# Fitting a nanobody to a STAS domain

How can one binder satisfy both oily and charged side chains? This site, on a STAS domain-containing protein from Couchioplanes caeruleus, sets hydrophobic W85, L86, L89 and F51 alongside charged D17, D53 and R58. Covering the first group calls for complementary shape, while burying the second calls for polar partners to replace water.

Target: MTWSRDGGLLTVFLAGDLDGGVSTALHARLYDLLTADPADKIVLDLAGVPFCDASGARVLTAAHHLATSRGADCRARRAQPSVAWLLRLTHAAHLLALDD

Starting nanobody: QVQLQESGGGLVQAGGSLRLSCAASGNTFGIKMMGWYRQAPGKEREFVAGIHGSSTFYADSVKGRFTISRDNAKNTVYLQMNSLKPEDTAVYYCAAIDLLREKTYWGQGTQVTVSS

Co-folded model of the target and the binder:
């Protein structure tokens, strides 16, 4: 996970498979980042994510809920089509503003 | 635990057809999504096709040539591969996503080789 900040915009670049092997550590790192440096807008960039399962979807939705509970706008972008399709089969696609 | 058994791979000439099967056994109750991925030597694993209920999804590279289907009574997913090309050569992996356990199960893979 890497990130960049431009004013009130925080962009978080996720990479690799988002599955049960990484979900706990990723959740903790996202929590620390989102709470330590508040932003007005948060973008979860998924271009580097070739696979996401139910564990990965839960981490993304938890980050969205944390951001919105603190008054930030949070969305995702650049999901690969297969990842977007799986996220759409859960509630994650709607929450993260991932359109088909 | 869920076990996935793939079959139907092999060697075929370009333009030919193969049908892959993947049977799921064990504690399959939470398995809602099944699909196929493939990996060619020196390349990353890529999505091929997925099925969840009546919803299907295909990679652009296989649309119109491959058809995924599922027999719920047998807990088996199929991949009908038509108009095969040499670039379809890969190990094909079955995947099953268990929503209750938040876990993905993978098959051992079946080799598909398309000769020109």
């Amino acid at each position: 996970m890497t990130w960049s900040r431009d004013g009130g915009l925080l962009t978080v670049f996720l990479a690799g498979d988002l599955d049960g092997g990484v979900s706990t550590a990723l959740h903790a790192r996202l929590y620390d980042l989102l709470t330590a440096d508040p932003a007005d807008k948060i973008v979860l960039d998924l271009a580097g994510v070739p696979f996401c399962d139910a564990s990965g979807a839960r981490v993304l939705t938890a980050a969205h809920h944390l951001a919105t509970s603190r008054g930030a706008d949070c969305r995702a972008r650049r999901a690969q089509p297969s990842v977007a399709w799986l996220l759409r089969l859960t509630h994650a696609a709607h929450l993260l503003a991932l359109d088909d | 635990q869920v076990q996935l058994q793939e079959s139907g791979g092999g060697l075929v000439q370009a333009g030919g057809s193969l049908r892959l099967s993947c049977a799921a056994s064990g504690n399959t109750f939470g398995i809602k999504m099944m699909g196929w991925y493939r990996q060619a030597p020196g390349k990353e694993r890529e999505f091929v096709a997925g099925i969840h209920g009546s919803s299907t999804f295909y990679a652009d590279s296989v649309k119109g040539r491959f058809t995924i289907s599922r027999d719920n009574a047998k807990n088996t997913v199929y991949l009908q591969m038509n108009s095969l090309k040499p670039e379809d050569t890969a190990v094909y992996y079955c995947a099953a996503i268990d929503l209750l356990r938040e876990k993905t199960y993978w098959g051992q893979g079946t080799q598909v080789t398309v000769s020109s």

Every structure and effect on binding here is a model's presumably reasonable guess, not a measurement. Numbering is sequential along each chain, with no antibody scheme. Mutations are always in the binder, and each design is compared with the working design, the best so far.

## CDR3 beside the target's helices

In which direction does L99F shift affinity for the target?

Prediction: Downward; affinity likely drops. Binder L99, in CDR3, only grazes target A54. With phenylalanine, the model cannot place the binder reliably, so contacts offer no explanation.

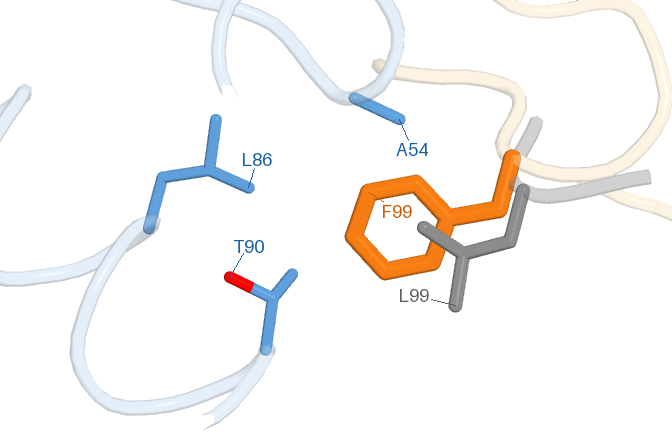
L99F near target A54, L86 and T90, with the old side chain gray, the new one orange and target residues blue. The close-ups each come from a single predicted structure, whose polar contacts are dashed; the description keeps to bonds found in a majority of the models.

What does I97L do to the interaction with the target?

Prediction: It likely loosens the interaction greatly. Binder I97, in CDR3, rests against target L86, and the leucine variant has no dependable binding position. The two residues are isomers, which suggests that shape matters here beyond hydrophobicity.

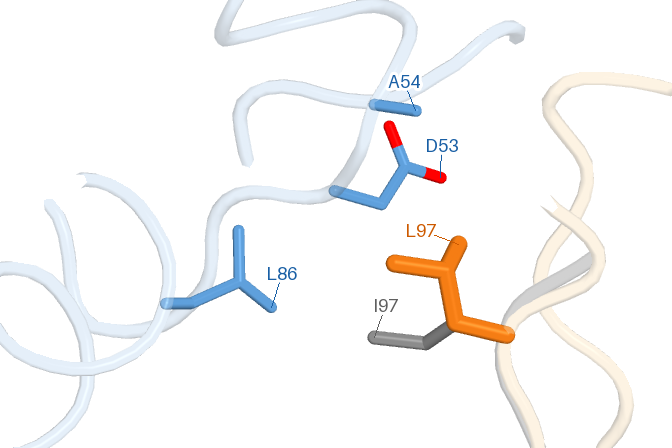
I97L laid onto the earlier pose, near target D53, A54 and L86.

## CDR1 and CDR2 around target W85

Is the M33I variant worth pursuing for binding?

Prediction: Yes, it is expected to bind far better. Binder M33, in CDR1, lies against target W85 and L89. Isoleucine keeps these contacts and adds target L86. Its compact, less flexible side chain plausibly fits this oily helical surface more snugly. M33I enters the working design.

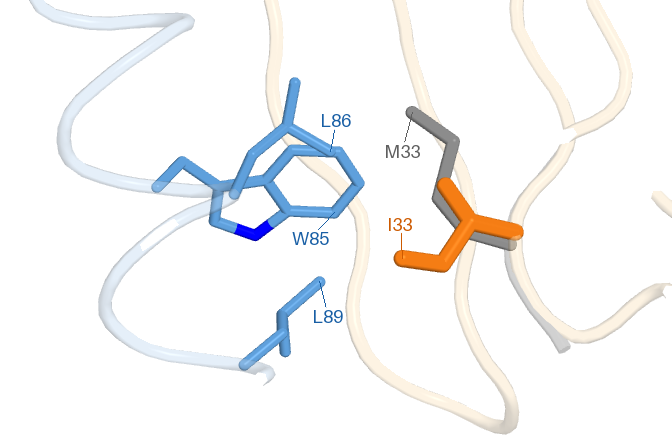
M33I beside target W85, L86 and L89.

Compared with the working design, does I33H+G50I have improved binding?

Prediction: No, modelled binding declines sharply, and no reliable complex emerges. Histidine puts a polar ring where binder I33 meets target W85, L86 and L89. Isoleucine adds bulk at binder G50, a CDR2 residue that skims target W85. Either could be responsible.

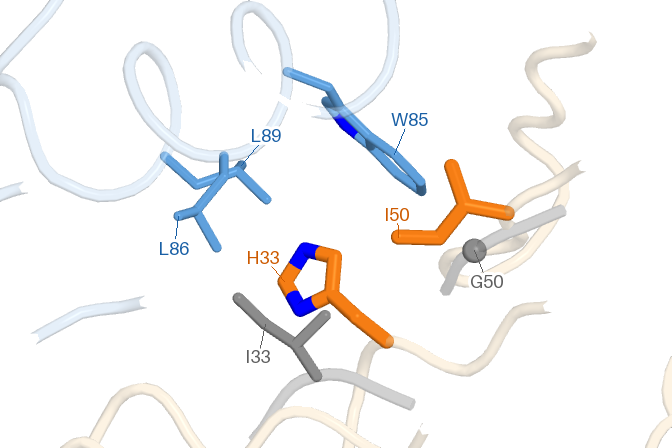
I33H+G50I near target W85, L86 and L89.

Does S55T+L99I make this a better or a worse binder?

Prediction: A much worse binder, by computation. Binder S55, in CDR2, hydrogen-bonds to target W85, while binder L99 brushes target A54. Threonine retains a hydroxyl, yet the variant's placement is uncertain. Both mutations add a branch near the backbone, and their effects cannot be separated.

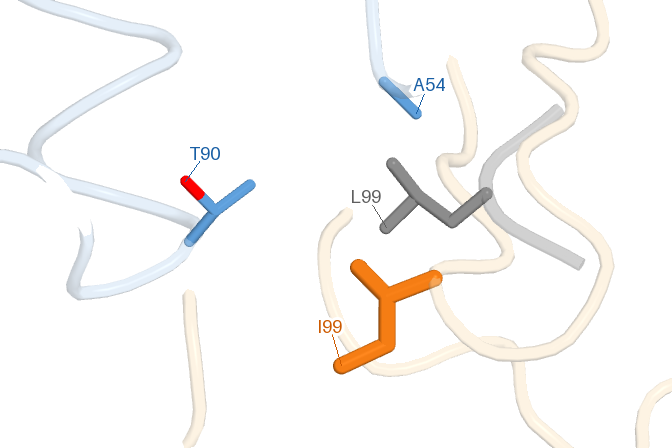
L99I near target A54 and T90.

## CDR2 and CDR3 across the site

What would you expect G50S+E102F to do to binding strength?

Prediction: Probably weaken it greatly. Binder E102, in CDR3, touches target A54 and S55 and forms a salt bridge with target R58. Phenylalanine cannot supply that charge, and serine may crowd binder position 50 near target W85. Without a trustworthy pose, both explanations remain open.

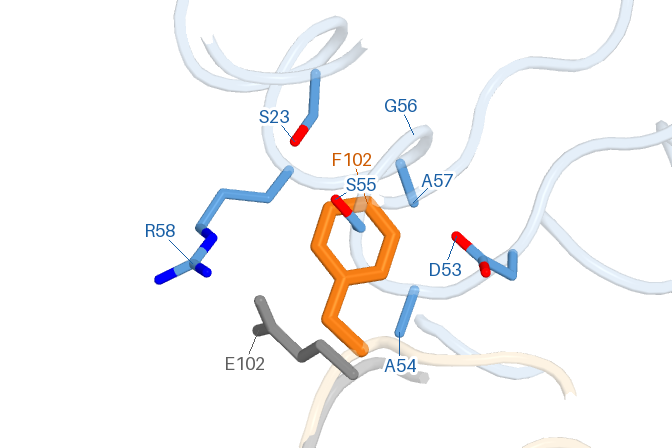
E102F laid onto the earlier pose, near target A54, S55 and R58.

With I33 now in place, which way does L99F shift affinity?

Prediction: Downward; affinity likely drops. Binder L99 scarcely reaches target A54, whereas F99 settles against target A54 and T90. The contacts do not explain the decline, but they show that touching more of the target need not help.

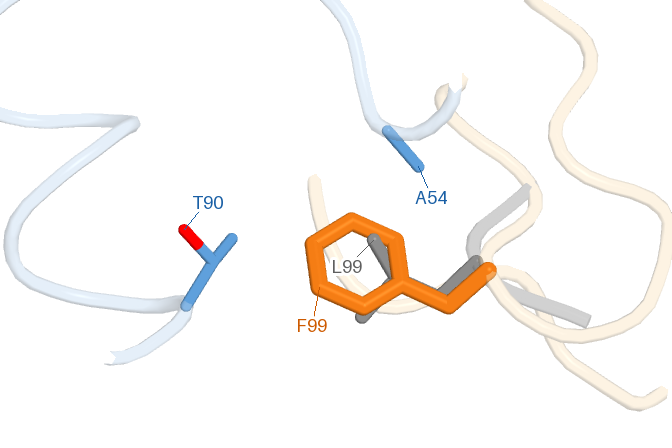
L99F beside target A54 and T90.

What does I51E+T104Y do to the interaction?

Prediction: It likely loosens the interaction greatly, leaving no credible pose. Binder I51, in CDR2, hardly touches target W85, and a charge there might disturb the nanobody's own core. Binder T104, in CDR3, contacts target F51 and hydrogen-bonds to target D53. Tyrosine holds its hydroxyl much farther out, perhaps too far.

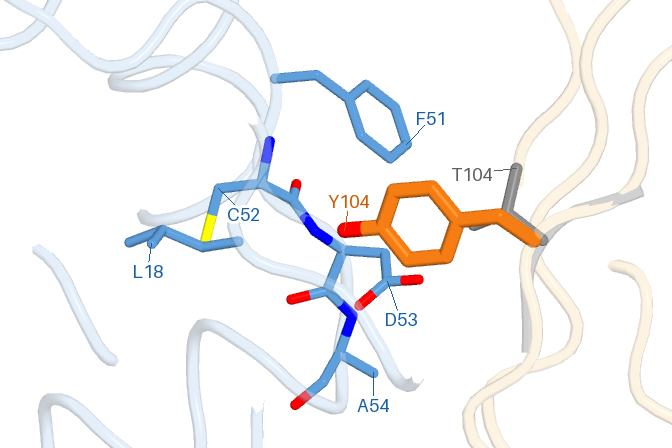
T104Y laid onto the earlier pose, near target F51, C52 and D53.

Is G50K+I51F worth pursuing for binding?

Prediction: No, it is expected to bind far worse. Binder G50 and I51 make only glancing contact with target W85, and the variant finds no convincing placement. Both replacements are larger, so crowding is a plausible cause.

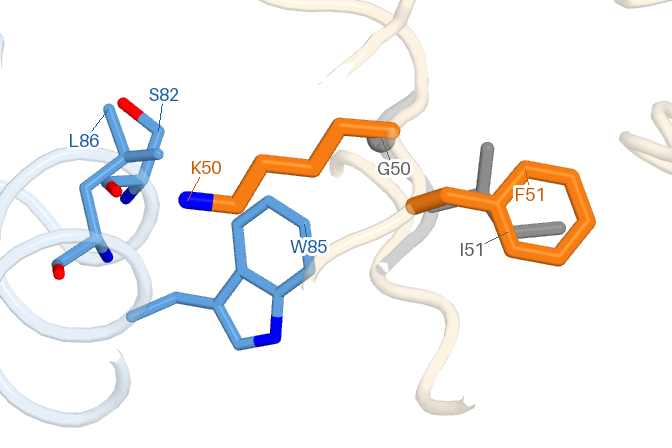
G50K+I51F laid onto the earlier pose, near target S82, W85 and L86.

Does L99E+K103L improve on the working design's binding?

Prediction: No, modelled binding is on a par. Binder E99 grazes target A54, as leucine does, and also target L89. Binder position 103, in CDR3, stays at the fringe of target D53, while binder I97 loses its contact with target L86. These peripheral positions seem to tolerate altered charge, although opposing effects could cancel. Neither mutation is kept.

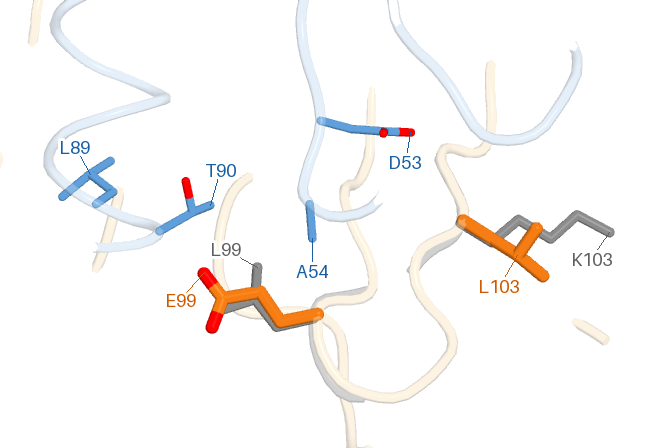
L99E+K103L near target D53, A54, L89 and T90.

Does T104V make a better or a worse binder?

Prediction: A far worse one, according to the model, with no settled pose. Binder T104 leans on target F51 and hydrogen-bonds to target D53. Valine has nearly the same shape but a methyl in place of the hydroxyl, which points to the hydrogen bond as important.

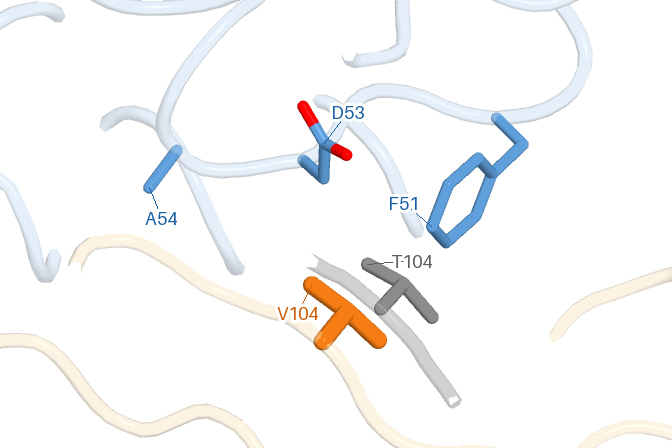
T104V near target F51, D53 and A54.

What, if anything, should G50D+F57L do to binding strength?

Prediction: Probably weaken it greatly. Binder F57, in CDR2, covers target P81, S82 and W85, and leucine lacks its broad aromatic face. Aspartate at binder position 50 brings charge close to target W85. The model yields no reliable arrangement, and either change could explain that.

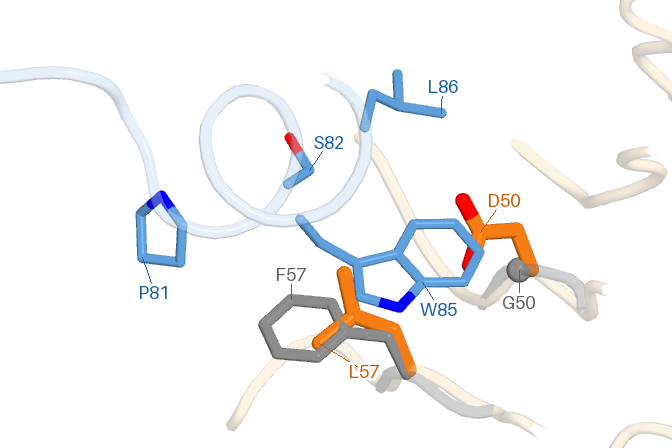
G50D+F57L laid onto the earlier pose, near target P81, S82 and W85.

In which direction does I97V+E102Q move affinity?

Prediction: Downward; affinity likely drops steeply, and the pose becomes uncertain. Valine shortens binder I97, which now touches target F51 and L86. Glutamine removes the charge that pairs binder E102 with target R58. Both mutations look conservative, but each may take away something useful.

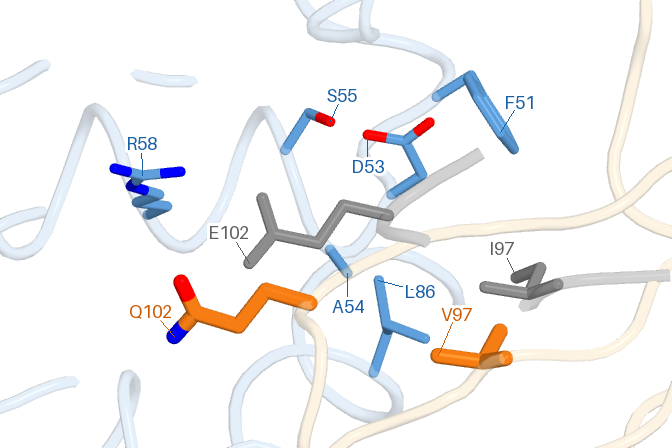
I97V+E102Q near target F51, R58 and L86.

What does K103R+T104S do to the interaction?

Prediction: It likely tightens the interaction. Binder R103, like the lysine, only skirts target D53. Binder S104 preserves the contact with target F51 and the hydrogen bond to target D53, and now also nestles against that aspartate, as does binder I97. Dropping threonine's methyl may let the loop sit closer, though neither mutation is tested alone. Both join the working design.

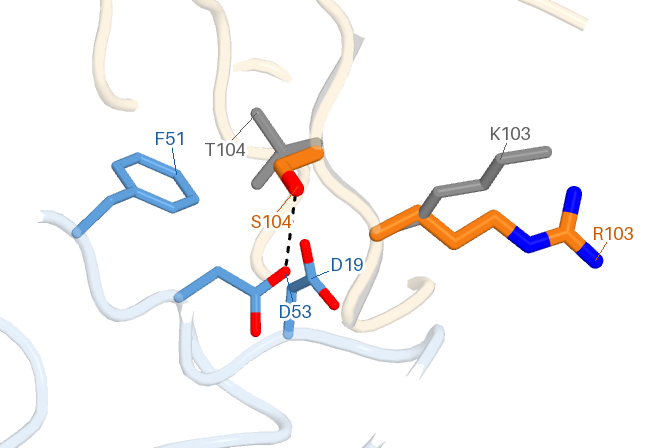
K103R+T104S near target D19, F51 and D53.

## The face of the target's W85 helix

Is I33L worth pursuing for binding?

Prediction: No, it is expected to bind far worse. Binder L33 meets target W85, L86 and L89 just as isoleucine does, so the list of partners cannot explain the loss. Given the result with methionine, isoleucine's branch next to the backbone may provide the better fit.

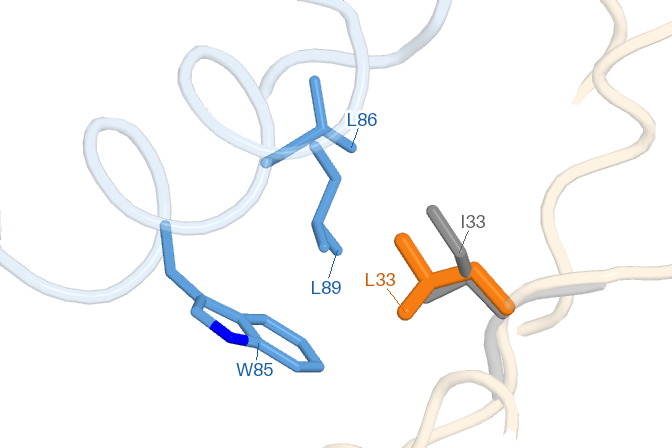
I33L beside target W85, L86 and L89.

Does S55K+L99K bind better than the working design?

Prediction: No, computed binding declines sharply, with no dependable pose. Lysine replaces the short hydroxyl side chain of binder S55, which hydrogen-bonds to target W85, and also binder L99, which brushes target A54 and T90. Losing that bond or adding positive charges could be the cause.

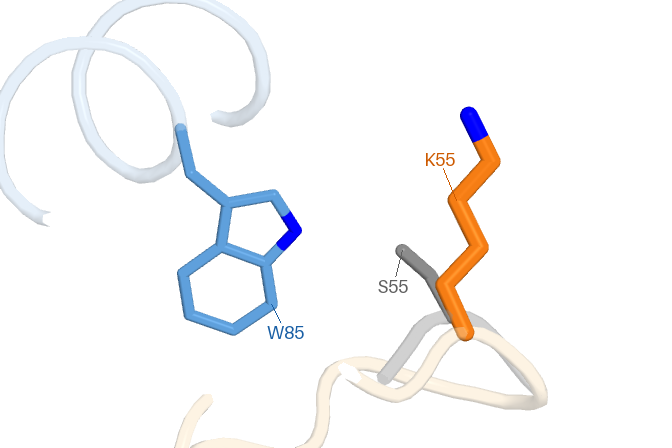
S55K laid onto the earlier pose, near target W85.

## What this target wants

The best design is M33I+K103R+T104S. It is predicted to bind far better than the starting nanobody, with moderate confidence in the modelled interface.

Final nanobody: QVQLQESGGGLVQAGGSLRLSCAASGNTFGIKIMGWYRQAPGKEREFVAGIHGSSTFYADSVKGRFTISRDNAKNTVYLQMNSLKPEDTAVYYCAAIDLLRERSYWGQGTQVTVSS

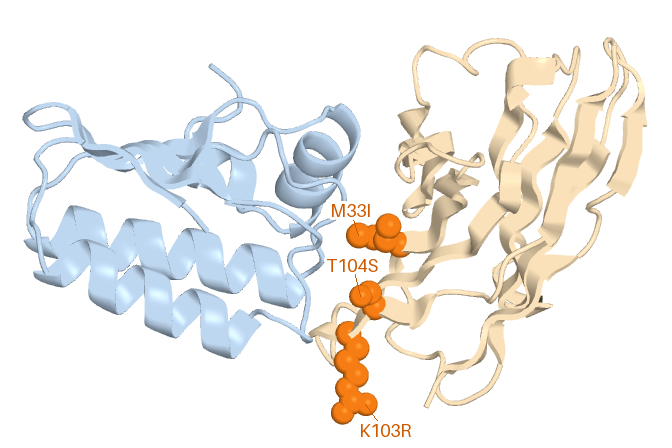
The whole final complex, with the target pale blue, the binder pale orange and side chains that differ from the start as orange spheres.

The predictions favor precisely shaped hydrophobic side chains: isoleucine at binder position 33 against target W85, L86 and L89, and at binder position 97 against target F51, D53 and L86. Leucine substitutes poorly at both. They also favor a small hydroxyl-bearing residue at binder position 104 for target D53, best modelled as serine alongside binder R103.

Paired mutations give weaker evidence for keeping the charge of binder E102 opposite target R58, the hydroxyl of binder S55 beside target W85, and the ring of binder F57 over target P81, S82 and W85.

Other binder contacts persist but are untested: H52 with target W85 and L89, Y37 and W106 with target F51, F47 with target S82, and the salt bridge from R45 to target D17.

The predictions argue against phenylalanine at binder position 99 and against removing the hydroxyl at 104. They also suggest leaving binder G50 alone, since every design that replaces it fares far worse, though always with a second mutation present.